The target is the TRASH domain-containing protein from Sulfolobaceae, and the binder is a nanobody.

Target sequence: MQDPVCKMEVENTTPYRINYRGITYYFCSKGCLDEFKKNLTKYVSPADLNKKIDVKIVYCRPCKYMDRALNLARDILSYFEEVNVELVQGDRGILDIYVNDELVFSRYIEKRFPESEEILKSIGQKLQLARQS

Starting nanobody, numbered sequentially along the chain: QVQLQESGGGLVQPGGSLRLSCTASESLANALHLGWYRQISGKERELVARIMALIGTIDYSDSVKGRFTITRDNTKNTVYLQMNSLKRGDTAVYYCNAIIKERGRLENIWGQGTQVTVSS

A model of the two together, with the target as the first chain:
């Protein structure tokens, strides 16, 4: 494994590591890890950024939206092989879905819950646009 | 509950052809995904070909591109895999897969598998 900051060869047993968008980066030291975290765009190639789709589901935990969020995450991961899903607890009736940091659905705006099909279509459209550019 | 049944597997010589069929117990017209996967002995199940109907694409693994073709016939509730120019490395159990919406949920449905053996 090569440390992306200092370019030194490191073992995959190093405790200094981070996963970013499904790619695990290994570091020789805490200093290199911290530098990477501060300057992601300097060390992460544009090609690697474009190979993964990140989905974030922000859900109201007190509203008991957890099962809805989990079911949606399961459907996304079942339909797409190279998509990452992050579940983030929120409150106050939130159910927001982001694809590569872009809001694609909000319960506040739509005044309803999402259907899996519409979220899958939104993800697929972003994949198709990325492949065409 | 939709059930999938594969057929058409068997023994074939290298360079030969087979057509696999997968028949569903109910309509596949609204399936979101239809696919063929295979498991080579001692390996994990891998994608062969799929129709991603929801987004309008057809994908093939690199190892079968130009040799295999996936098609569907909604009037017969059947998905096909035409396998041409078969190689010994294509020997595997082939599984049919569908993703359908039932009761507001996506359900992932698998067939039982059919053996394809490529040997002289």
């Amino acid at each position: 494994m090569q440390d992306p900051v200092c370019k030194m060869e490191v073992e995959n047993t190093t405790p200094y590591r981070i996963n970013y968008r499904g790619i695990t980066y290994y570091f020789c030291s805490k200093g290199c890890l911290d530098e990477f975290k501060k300057n992601l765009t300097k060390y992460v190639s544009p090609a690697d950024l474009n190979k993964k789709i990140d989905v974030k589901i922000v859900y109201c935990r007190p509203c008991k939206y957890m099962d809805r969020a989990l079911n949606l995450a399961r459907d996304i991961l079942s339909y797409f092989e190279e998509v990452n899903v992050e579940l983030v607890q929120g409150d106050r009736g939130i159910l927001d879905i982001y694809v590569n940091d872009e809001l694609v659905f909000s319960r506040y705006i739509e005044k309803r819950f999402p259907e899996s099909e519409e979220i899958l279509k939104s993800i697929g459209q972003k994949l198709q646009l990325a492949r065409q550019s | 509950q939709v059930q999938l049944q594969e057929s058409g597997g068997g023994l074939v010589q290298p360079g030969g052809s087979l057509r696999l069929s997968c028949t569903a117990s109910e309509s596949l017209a609204n399936a979101l995904h239809l696919g063929w996967y295979r498991q080579i002995s001692g390996k994990e199940r891998e994608l062969v070909a799929r129709i991603m109907a929801l987004i309008g694409t057809i994908d093939y693994s690199d190892s079968v591109k130009g040799r295999f073709t996936i098609t569907r016939d909604n009037t017969k509730n059947t998905v096909y895999l035409q396998m041409n120019s078969l190689k010994r490395g294509d020997t595997a159990v082939y599984y049919c897969n569908a993703i359908i919406k039932e009761r507001g949920r996506l359900e992932n449905i698998w067939g039982q598998g059919t053996q394809v053996t490529v040997s002289s």

Structures and outcomes alike are computed, not measured: each binding change reflects how favorably a structure prediction model rates that variant's interface.

The first candidate carries A53G + R105K + L106Y, and its template, meaning the best design so far, is the starting nanobody. Ala53 sits in the second binding loop (CDR2) and only grazes the target's Tyr79. Arg105 and Leu106 sit in the third loop (CDR3): Arg105 has slight contact with the target's Asn71, while Leu106 lies against Asp75 and hydrogen-bonds through its backbone to Arg74. A53G + R105K + L106Y on the nanobody: predicted binding far down vs. the template, which stays unchanged. The model finds no placement it trusts, so there are no new contacts to read. R105K keeps its positive charge and is probably the mildest of the three mutations, but nothing here separates their effects.

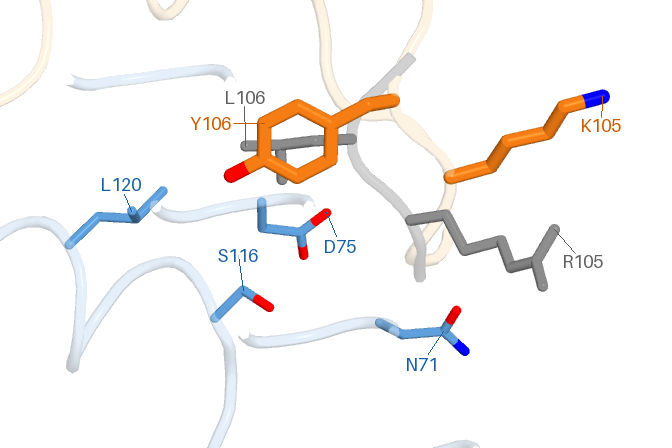
Close-up of L106Y and R105K, with the old side chains in gray, the new ones in orange and the target's Asn71, Asp75, Ser116 and Leu120 in blue. Dashes in these pictures mark polar contacts in a single prediction; the text goes by what most predictions agree on, which may be fewer bonds.

The next candidate carries M52F + L106I. Met52, in CDR2, rests against the target's Tyr79 and Phe80. Leu106 is again the CDR3 residue beside Asp75, with its backbone bonded to Arg74. The nanobody carrying M52F + L106I is predicted to underperform the template in binding the target, so the starting design remains the template. Once more the predicted pose is too uncertain to give contacts. Both new side chains are as greasy as the old ones, so a change of shape is a likelier cause than a loss of hydrophobicity, though the pair does not show which mutation matters.

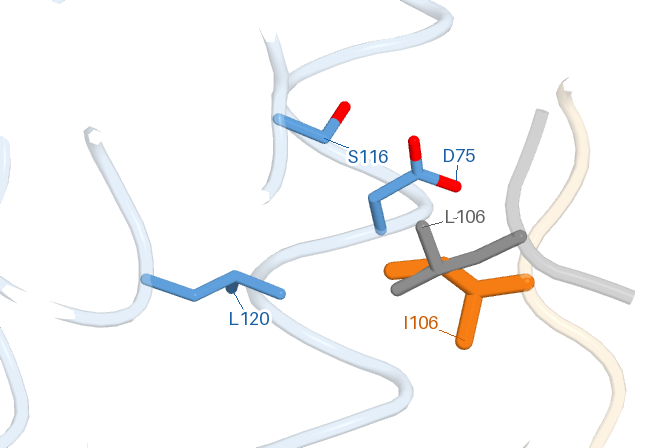
Close-up of L106I beside the target's Asp75, Ser116 and Leu120.

M52S + L54Q changes two CDR2 residues. Met52 covers Tyr79 and Phe80 on the target. Leu54 does more: its side chain lies against Tyr79, Glu117, Leu120 and Lys121, and its backbone hydrogen-bonds to Tyr79. Bearing the M52S + L54Q substitutions, the nanobody is predicted to bind the target far less strongly, and the template is kept. The model cannot settle on a pose. Both mutations replace a greasy side chain with a polar one, which probably weakens the hydrophobic contact this loop makes, but their shares cannot be told apart.

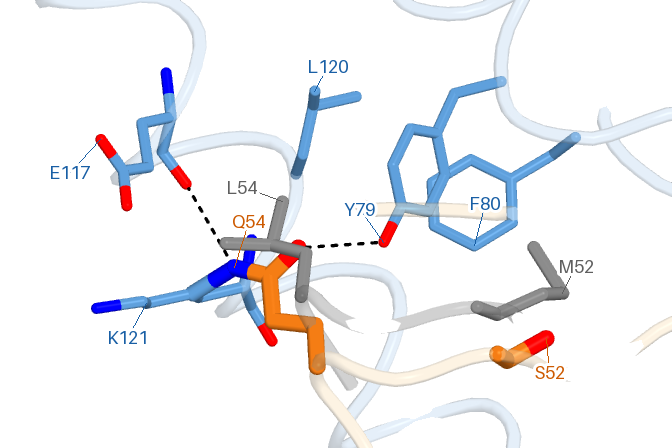
Close-up of L54Q and M52S with the target's Tyr79, Phe80, Glu117, Leu120 and Lys121.

L54Y tests position 54 by itself. The leucine it replaces is the CDR2 residue in contact with the target's Tyr79, Glu117, Leu120 and Lys121. L54Y on the nanobody: predicted binding far down vs. the template, which does not change. No reliable contacts emerge for Tyr54. Because this is a single mutation, the predicted loss belongs to it alone. Tyrosine can still make greasy contact, but it is much larger than leucine and has a polar hydroxyl, so the likely problem is that the space around Leu54 does not accommodate it.

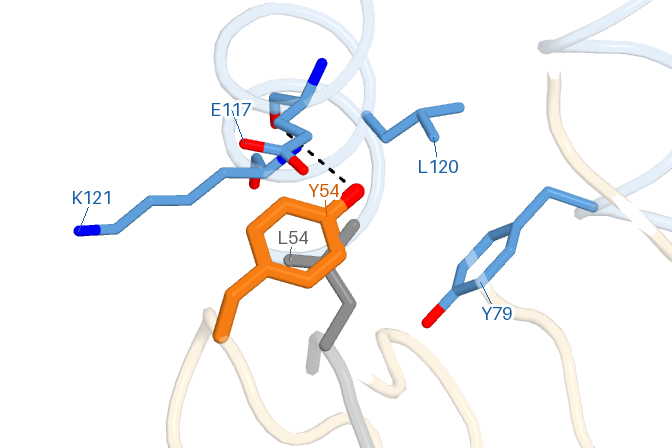
Close-up of L54Y with the target's Tyr79, Glu117, Leu120 and Lys121.

I55V is another single mutation, one residue further along CDR2. Ile55 lies against the target's Gly124, a residue with no side chain of its own. The nanobody carrying I55V is predicted to match the template in binding the target, and the mutation is not carried forward. Val55 keeps the contact with Gly124. Elsewhere, the binder's Asp59 gains a salt bridge with the target's Arg131, while Leu106 loses its backbone hydrogen bond to Arg74. Valine is only slightly smaller than isoleucine and just as greasy, which probably explains why so little changes.

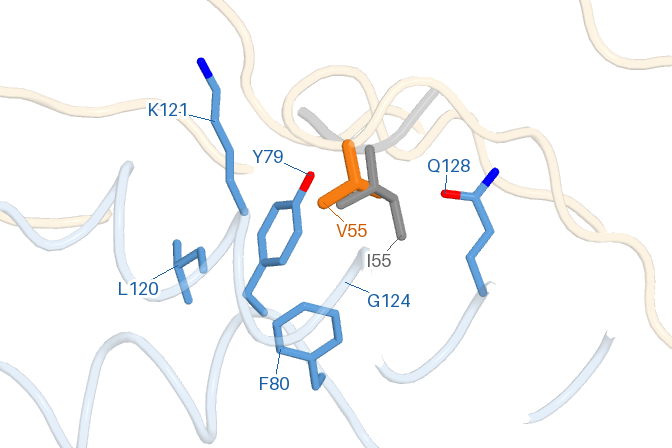
Close-up of I55V with the target's Tyr79, Phe80, Leu120, Lys121, Gly124 and Gln128.

L32K + R50L + L54E spans two loops. Leu32, in the first loop (CDR1), hydrogen-bonds through its backbone to Tyr79 on the target. Arg50, in CDR2, makes only slight contact with Glu81, and Leu54 fills its usual place by Tyr79, Glu117, Leu120 and Lys121. Bearing the L32K + R50L + L54E substitutions, the nanobody is predicted to bind the target far less strongly, so the template stands. The new side chains have no dependable placement. Glu54 has Lys121 as a possible partner, yet it puts a charge where a greasy side chain was, which is probably a poor exchange. The other two mutations may also contribute.

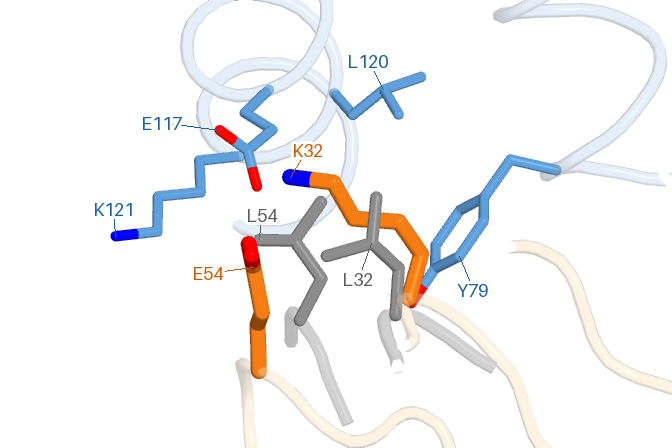
Close-up of L54E and L32K, laid onto the earlier design's pose, with the target's Tyr79, Glu117, Leu120 and Lys121.

R50H + L54R + L106F revisits three positions. In the template, Arg50 has its slight contact with the target's Glu81, Leu54 covers Tyr79, Glu117, Leu120 and Lys121, and Leu106 sits by Asp75 with its backbone bonded to Arg74. R50H + L54R + L106F on the nanobody: predicted binding far down vs. the template, which is retained. The model again gives no pose worth interpreting. Arg54 brings the opposite charge to Glu54 and likewise gives up leucine's compact, greasy contact, which is a plausible part of the loss, though the three mutations are not separated.

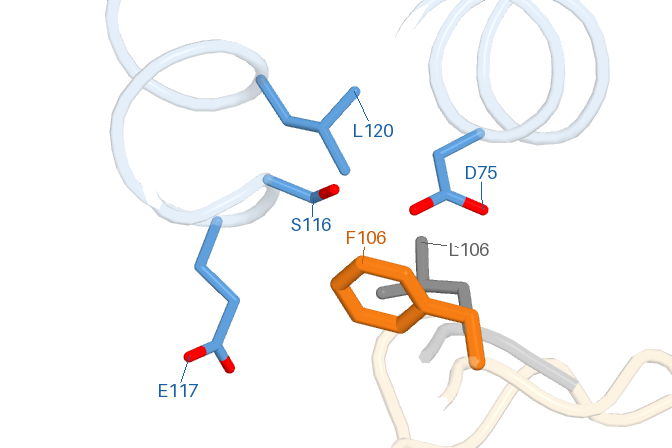
Close-up of L106F, laid onto the earlier design's pose, with the target's Asp75, Ser116, Glu117 and Leu120.

M52F + I55Y places two aromatic rings in CDR2. Met52 touches Tyr79 and Phe80 on the target, and Ile55 touches Gly124. The nanobody carrying M52F + I55Y is predicted to underperform the template in binding the target, and neither mutation is kept. Neither new ring is placed with confidence. Aromatic residues might seem natural partners for Tyr79 and Phe80, but these two are bulkier than the side chains they replace, and crowding is a reasonable suspicion. The candidate does not reveal which ring is responsible.

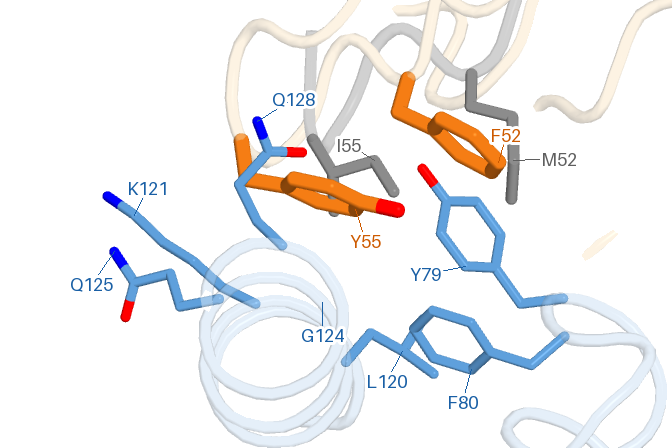
Close-up of I55Y and M52F with the target's Tyr79, Phe80, Leu120, Lys121, Gly124, Gln125 and Gln128.

L54T is a single mutation that makes position 54 smaller. Leu54 still contacts the target's Tyr79, Glu117, Leu120 and Lys121 through its side chain, and Tyr79 through its backbone. Bearing the L54T substitution, the nanobody is predicted to bind the target far less strongly, and the template is unchanged. Thr54 has no trustworthy contacts. Threonine is shorter and more polar than leucine, so it probably covers less of the greasy surface.

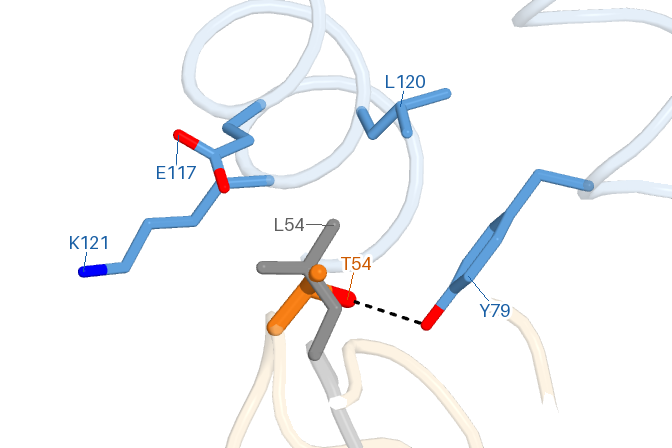
Close-up of L54T with the target's Tyr79, Glu117, Leu120 and Lys121.

H33R changes one residue in CDR1. His33 rests against the target's Tyr79 and makes no hydrogen bond there. H33R on the nanobody: predicted binding far up vs. the template, so this candidate becomes the new template. Arg33 stays against Tyr79 and its side chain adds a hydrogen bond to that residue's backbone. Ile55 now also reaches Tyr79 and Phe80, and Asp59 forms a salt bridge with Arg131. Arginine is longer than histidine and reliably charged, and the added polar contact is a likely source of the predicted gain.

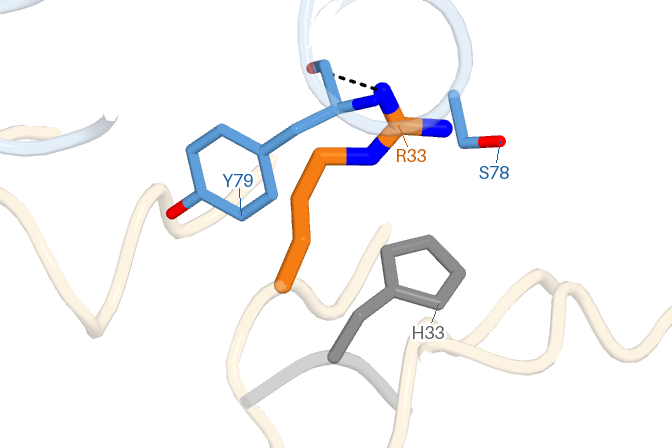
Close-up of H33R with the target's Ser78 and Tyr79.

R33K + I55L starts from that new template. Arg33 touches Tyr79 on the target and hydrogen-bonds to its backbone, while Ile55 lies against Tyr79, Phe80 and Gly124. The nanobody carrying R33K + I55L is predicted to outperform the template in binding the target, and both mutations are carried forward. Lys33 keeps the contact with Tyr79, hydrogen-bonds to the backbones of Ser78 and Tyr79, and forms a salt bridge with Glu81. Leu55 keeps its neighbors and adds Lys121. In CDR3, Ile99 and Asn108 now touch Ser78, and Lys101 touches Glu117. Lysine's pairing with an opposite charge probably helps, but I55L came with it, so the credit stays shared.

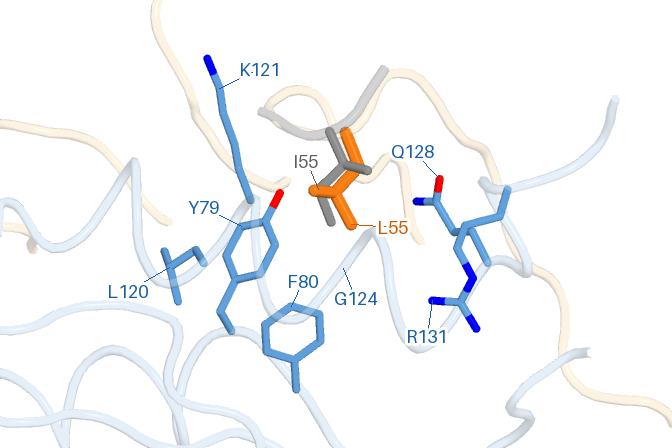
Close-up of I55L with the target's Tyr79, Phe80, Leu120, Lys121, Gly124, Gln128 and Arg131.

R50T + I99H alters one residue in CDR2 and one in CDR3. In the current template, Arg50 forms a salt bridge with the target's Glu82, and Ile99 lies against Ser78 and Tyr79. Bearing the R50T + I99H substitutions, the nanobody is predicted to bind the target less strongly, and the template stays. Thr50 has no lasting contact, and His99 keeps Ser78 but loses Tyr79. Around them, Lys33 loses its bond to the Ser78 backbone, Leu54 its contact with Lys121 and Leu55 its contact with Phe80, while Leu32 gains Glu117. The uncharged threonine cannot replace the salt bridge, a likely part of the loss, though I99H may matter too.

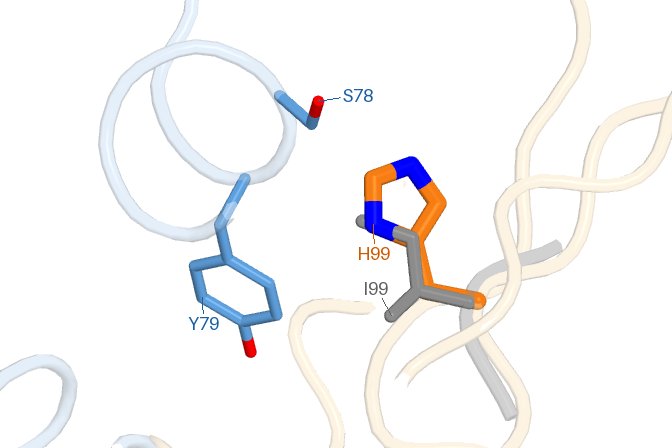
Close-up of I99H with the target's Ser78 and Tyr79.

N108R is a single mutation at the end of CDR3, where Asn108 touches Ser78 on the target. N108R on the nanobody: predicted binding down vs. the template, which is kept. Arg108 still touches Ser78 and even gains a side-chain hydrogen bond to its backbone. The only listed loss is the contact between the binder's Tyr37, a framework residue, and Glu81. These contacts do not really explain the result, and they show that an added hydrogen bond does not guarantee a better prediction.

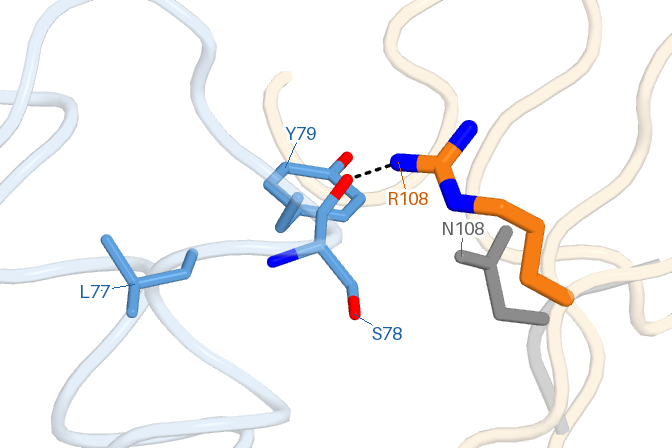
Close-up of N108R with the target's Leu77, Ser78 and Tyr79.

K33S + I99S shortens two side chains that face the same patch. Lys33 touches Tyr79, hydrogen-bonds to the backbones of Ser78 and Tyr79, and pairs with Glu81, while Ile99 covers Ser78 and Tyr79. The nanobody carrying K33S + I99S is predicted to underperform the template by a wide margin in binding the target, so neither mutation is kept. Ser33 retains only the Tyr79 contact, and Ser99 has little more than a trace of it. Arg50 loses its salt bridge with Glu82, Tyr37 its contact with Glu81, and Met52 its contact with Phe80. Leu32 gains Tyr79 and Glu117, and Leu106 gains Tyr79. Serine is too short and uncharged to do lysine's job, which probably accounts for some of the loss, with I99S a possible contributor.

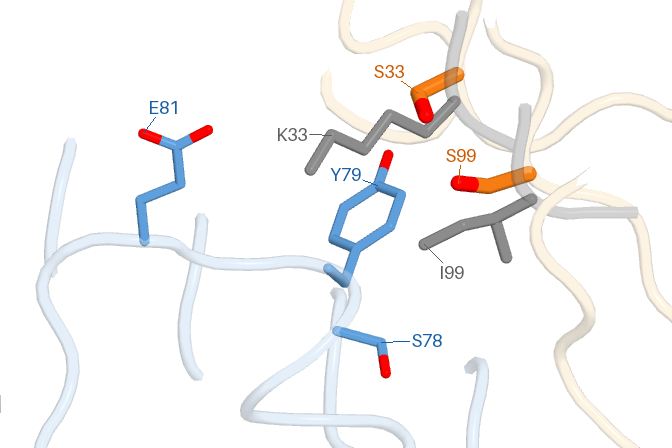
Close-up of K33S and I99S with the target's Ser78, Tyr79 and Glu81.

R50S + L106Y brings tyrosine back to position 106 in the improved template. Arg50 holds its salt bridge with the target's Glu82, and Leu106 lies against Asp75. Bearing the R50S + L106Y substitutions, the nanobody is predicted to bind the target less strongly, and the template remains. Tyr106 gains a good deal, touching Asp75, Ser116, Glu117 and Leu120 and hydrogen-bonding to Glu117. Ser50, however, has no steady contact, and Asn108 loses Ser78. Losing the charge at position 50 may outweigh what tyrosine adds, but the pair leaves that unproven.

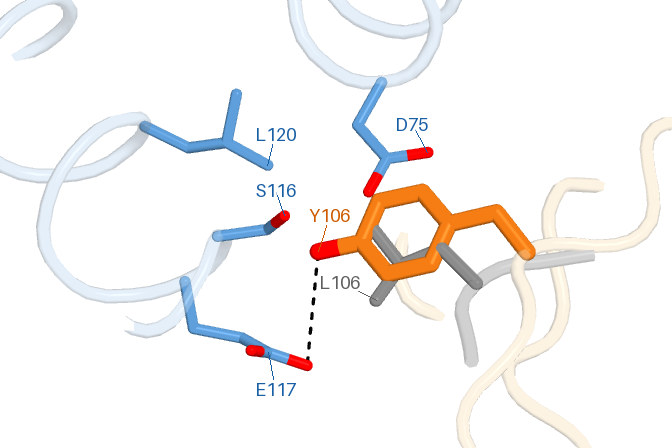
Close-up of L106Y with the target's Asp75, Ser116, Glu117 and Leu120.

L32Q + K33L + L106I changes two neighbors in CDR1 and one residue in CDR3. Leu32 bonds through its backbone to Tyr79 on the target, Lys33 makes its hydrogen bonds to Ser78 and Tyr79 and its salt bridge with Glu81, and Leu106 sits against Asp75. L32Q + K33L + L106I on the nanobody: predicted binding far down vs. the template, which is unchanged. No pose is predicted with confidence. Leucine at position 33 has neither the charge to pair with Glu81 nor a polar group for hydrogen bonding, so K33L is a likely contributor, but the other two mutations cannot be cleared.

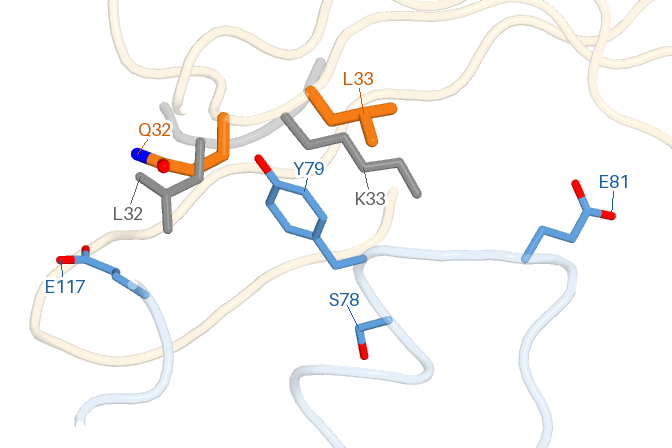
Close-up of K33L and L32Q with the target's Ser78, Tyr79, Glu81 and Glu117.

M52L + L55I + L106H combines two greasy swaps in CDR2 with a polar one in CDR3. Met52 touches the target's Tyr79 and Phe80, Leu55 touches Tyr79, Phe80, Lys121 and Gly124, and Leu106 touches Asp75. The nanobody carrying M52L + L55I + L106H is predicted to outperform the template in binding the target, and it becomes the new template. Leu52 keeps both of its contacts. Ile55 gives up Phe80 and Lys121 but gains Gln128. His106 stays by Asp75 and adds a hydrogen bond to Glu117. Ala53 gains a backbone hydrogen bond to Tyr79, while Asn108 loses Ser78. The polar histidine suits an acidic neighborhood and may help, but the three mutations share the credit.

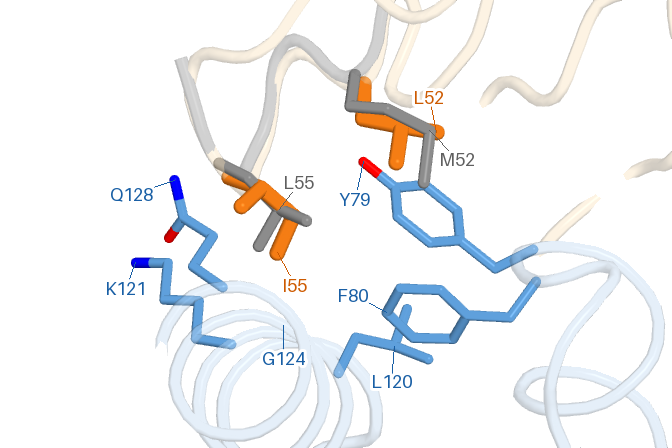
Close-up of L55I and M52L with the target's Tyr79, Phe80, Leu120, Lys121, Gly124 and Gln128.

This candidate is the overall best, and its predicted binding is far stronger than the starting design's. It differs from the start by H33K, M52L and L106H, with position 55 back to isoleucine.

Final nanobody: QVQLQESGGGLVQPGGSLRLSCTASESLANALKLGWYRQISGKERELVARILALIGTIDYSDSVKGRFTITRDNTKNTVYLQMNSLKRGDTAVYYCNAIIKERGRHENIWGQGTQVTVSS

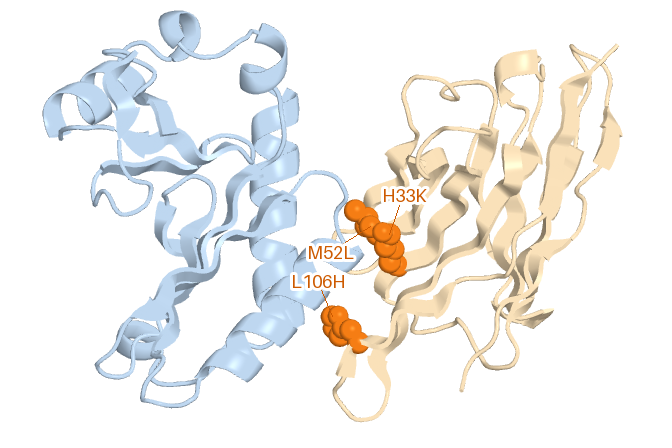
The whole final complex, with the target in pale blue, the binder in pale orange and the side chains that differ from the start as orange spheres.

Taken together, the predictions favor a binder that surrounds the target's Tyr79 with greasy side chains and meets the nearby acidic residues with positive or polar ones. Position 54 gives the firmest lesson. Leucine is favored there, and tyrosine and threonine each bring a large predicted loss on their own; glutamine, glutamate and arginine also appear only in far weaker candidates, though always with other mutations. Position 33 favors a long, positively charged side chain. Arginine alone brings a large predicted gain over histidine, and lysine, which pairs with Glu81, is in the best design, while serine and leucine appear only in far weaker combinations.

Position 55 favors a medium-sized greasy residue. Valine matches isoleucine, and isoleucine and leucine both appear in improved candidates, so the choice between those two is open. Tyrosine there is doubtful. Position 52 seems to want a flexible, greasy side chain such as methionine or leucine, with phenylalanine and serine seen only in weaker candidates. Position 50 is best left as arginine, which can pair with Glu82, since every candidate that replaces it is predicted to be weaker, always with other mutations present. The same caution supports keeping isoleucine at position 99.

At position 106, histidine is the only replacement found in an improved candidate, and its own share is unknown. Tyrosine there gains many contacts without a better prediction, and arginine at position 108 gains a hydrogen bond yet is predicted to be weaker by itself. What to avoid, then, is polar, charged or oversized side chains at position 54, loss of the positive charge at position 33, and judging a mutation only by the contacts it adds.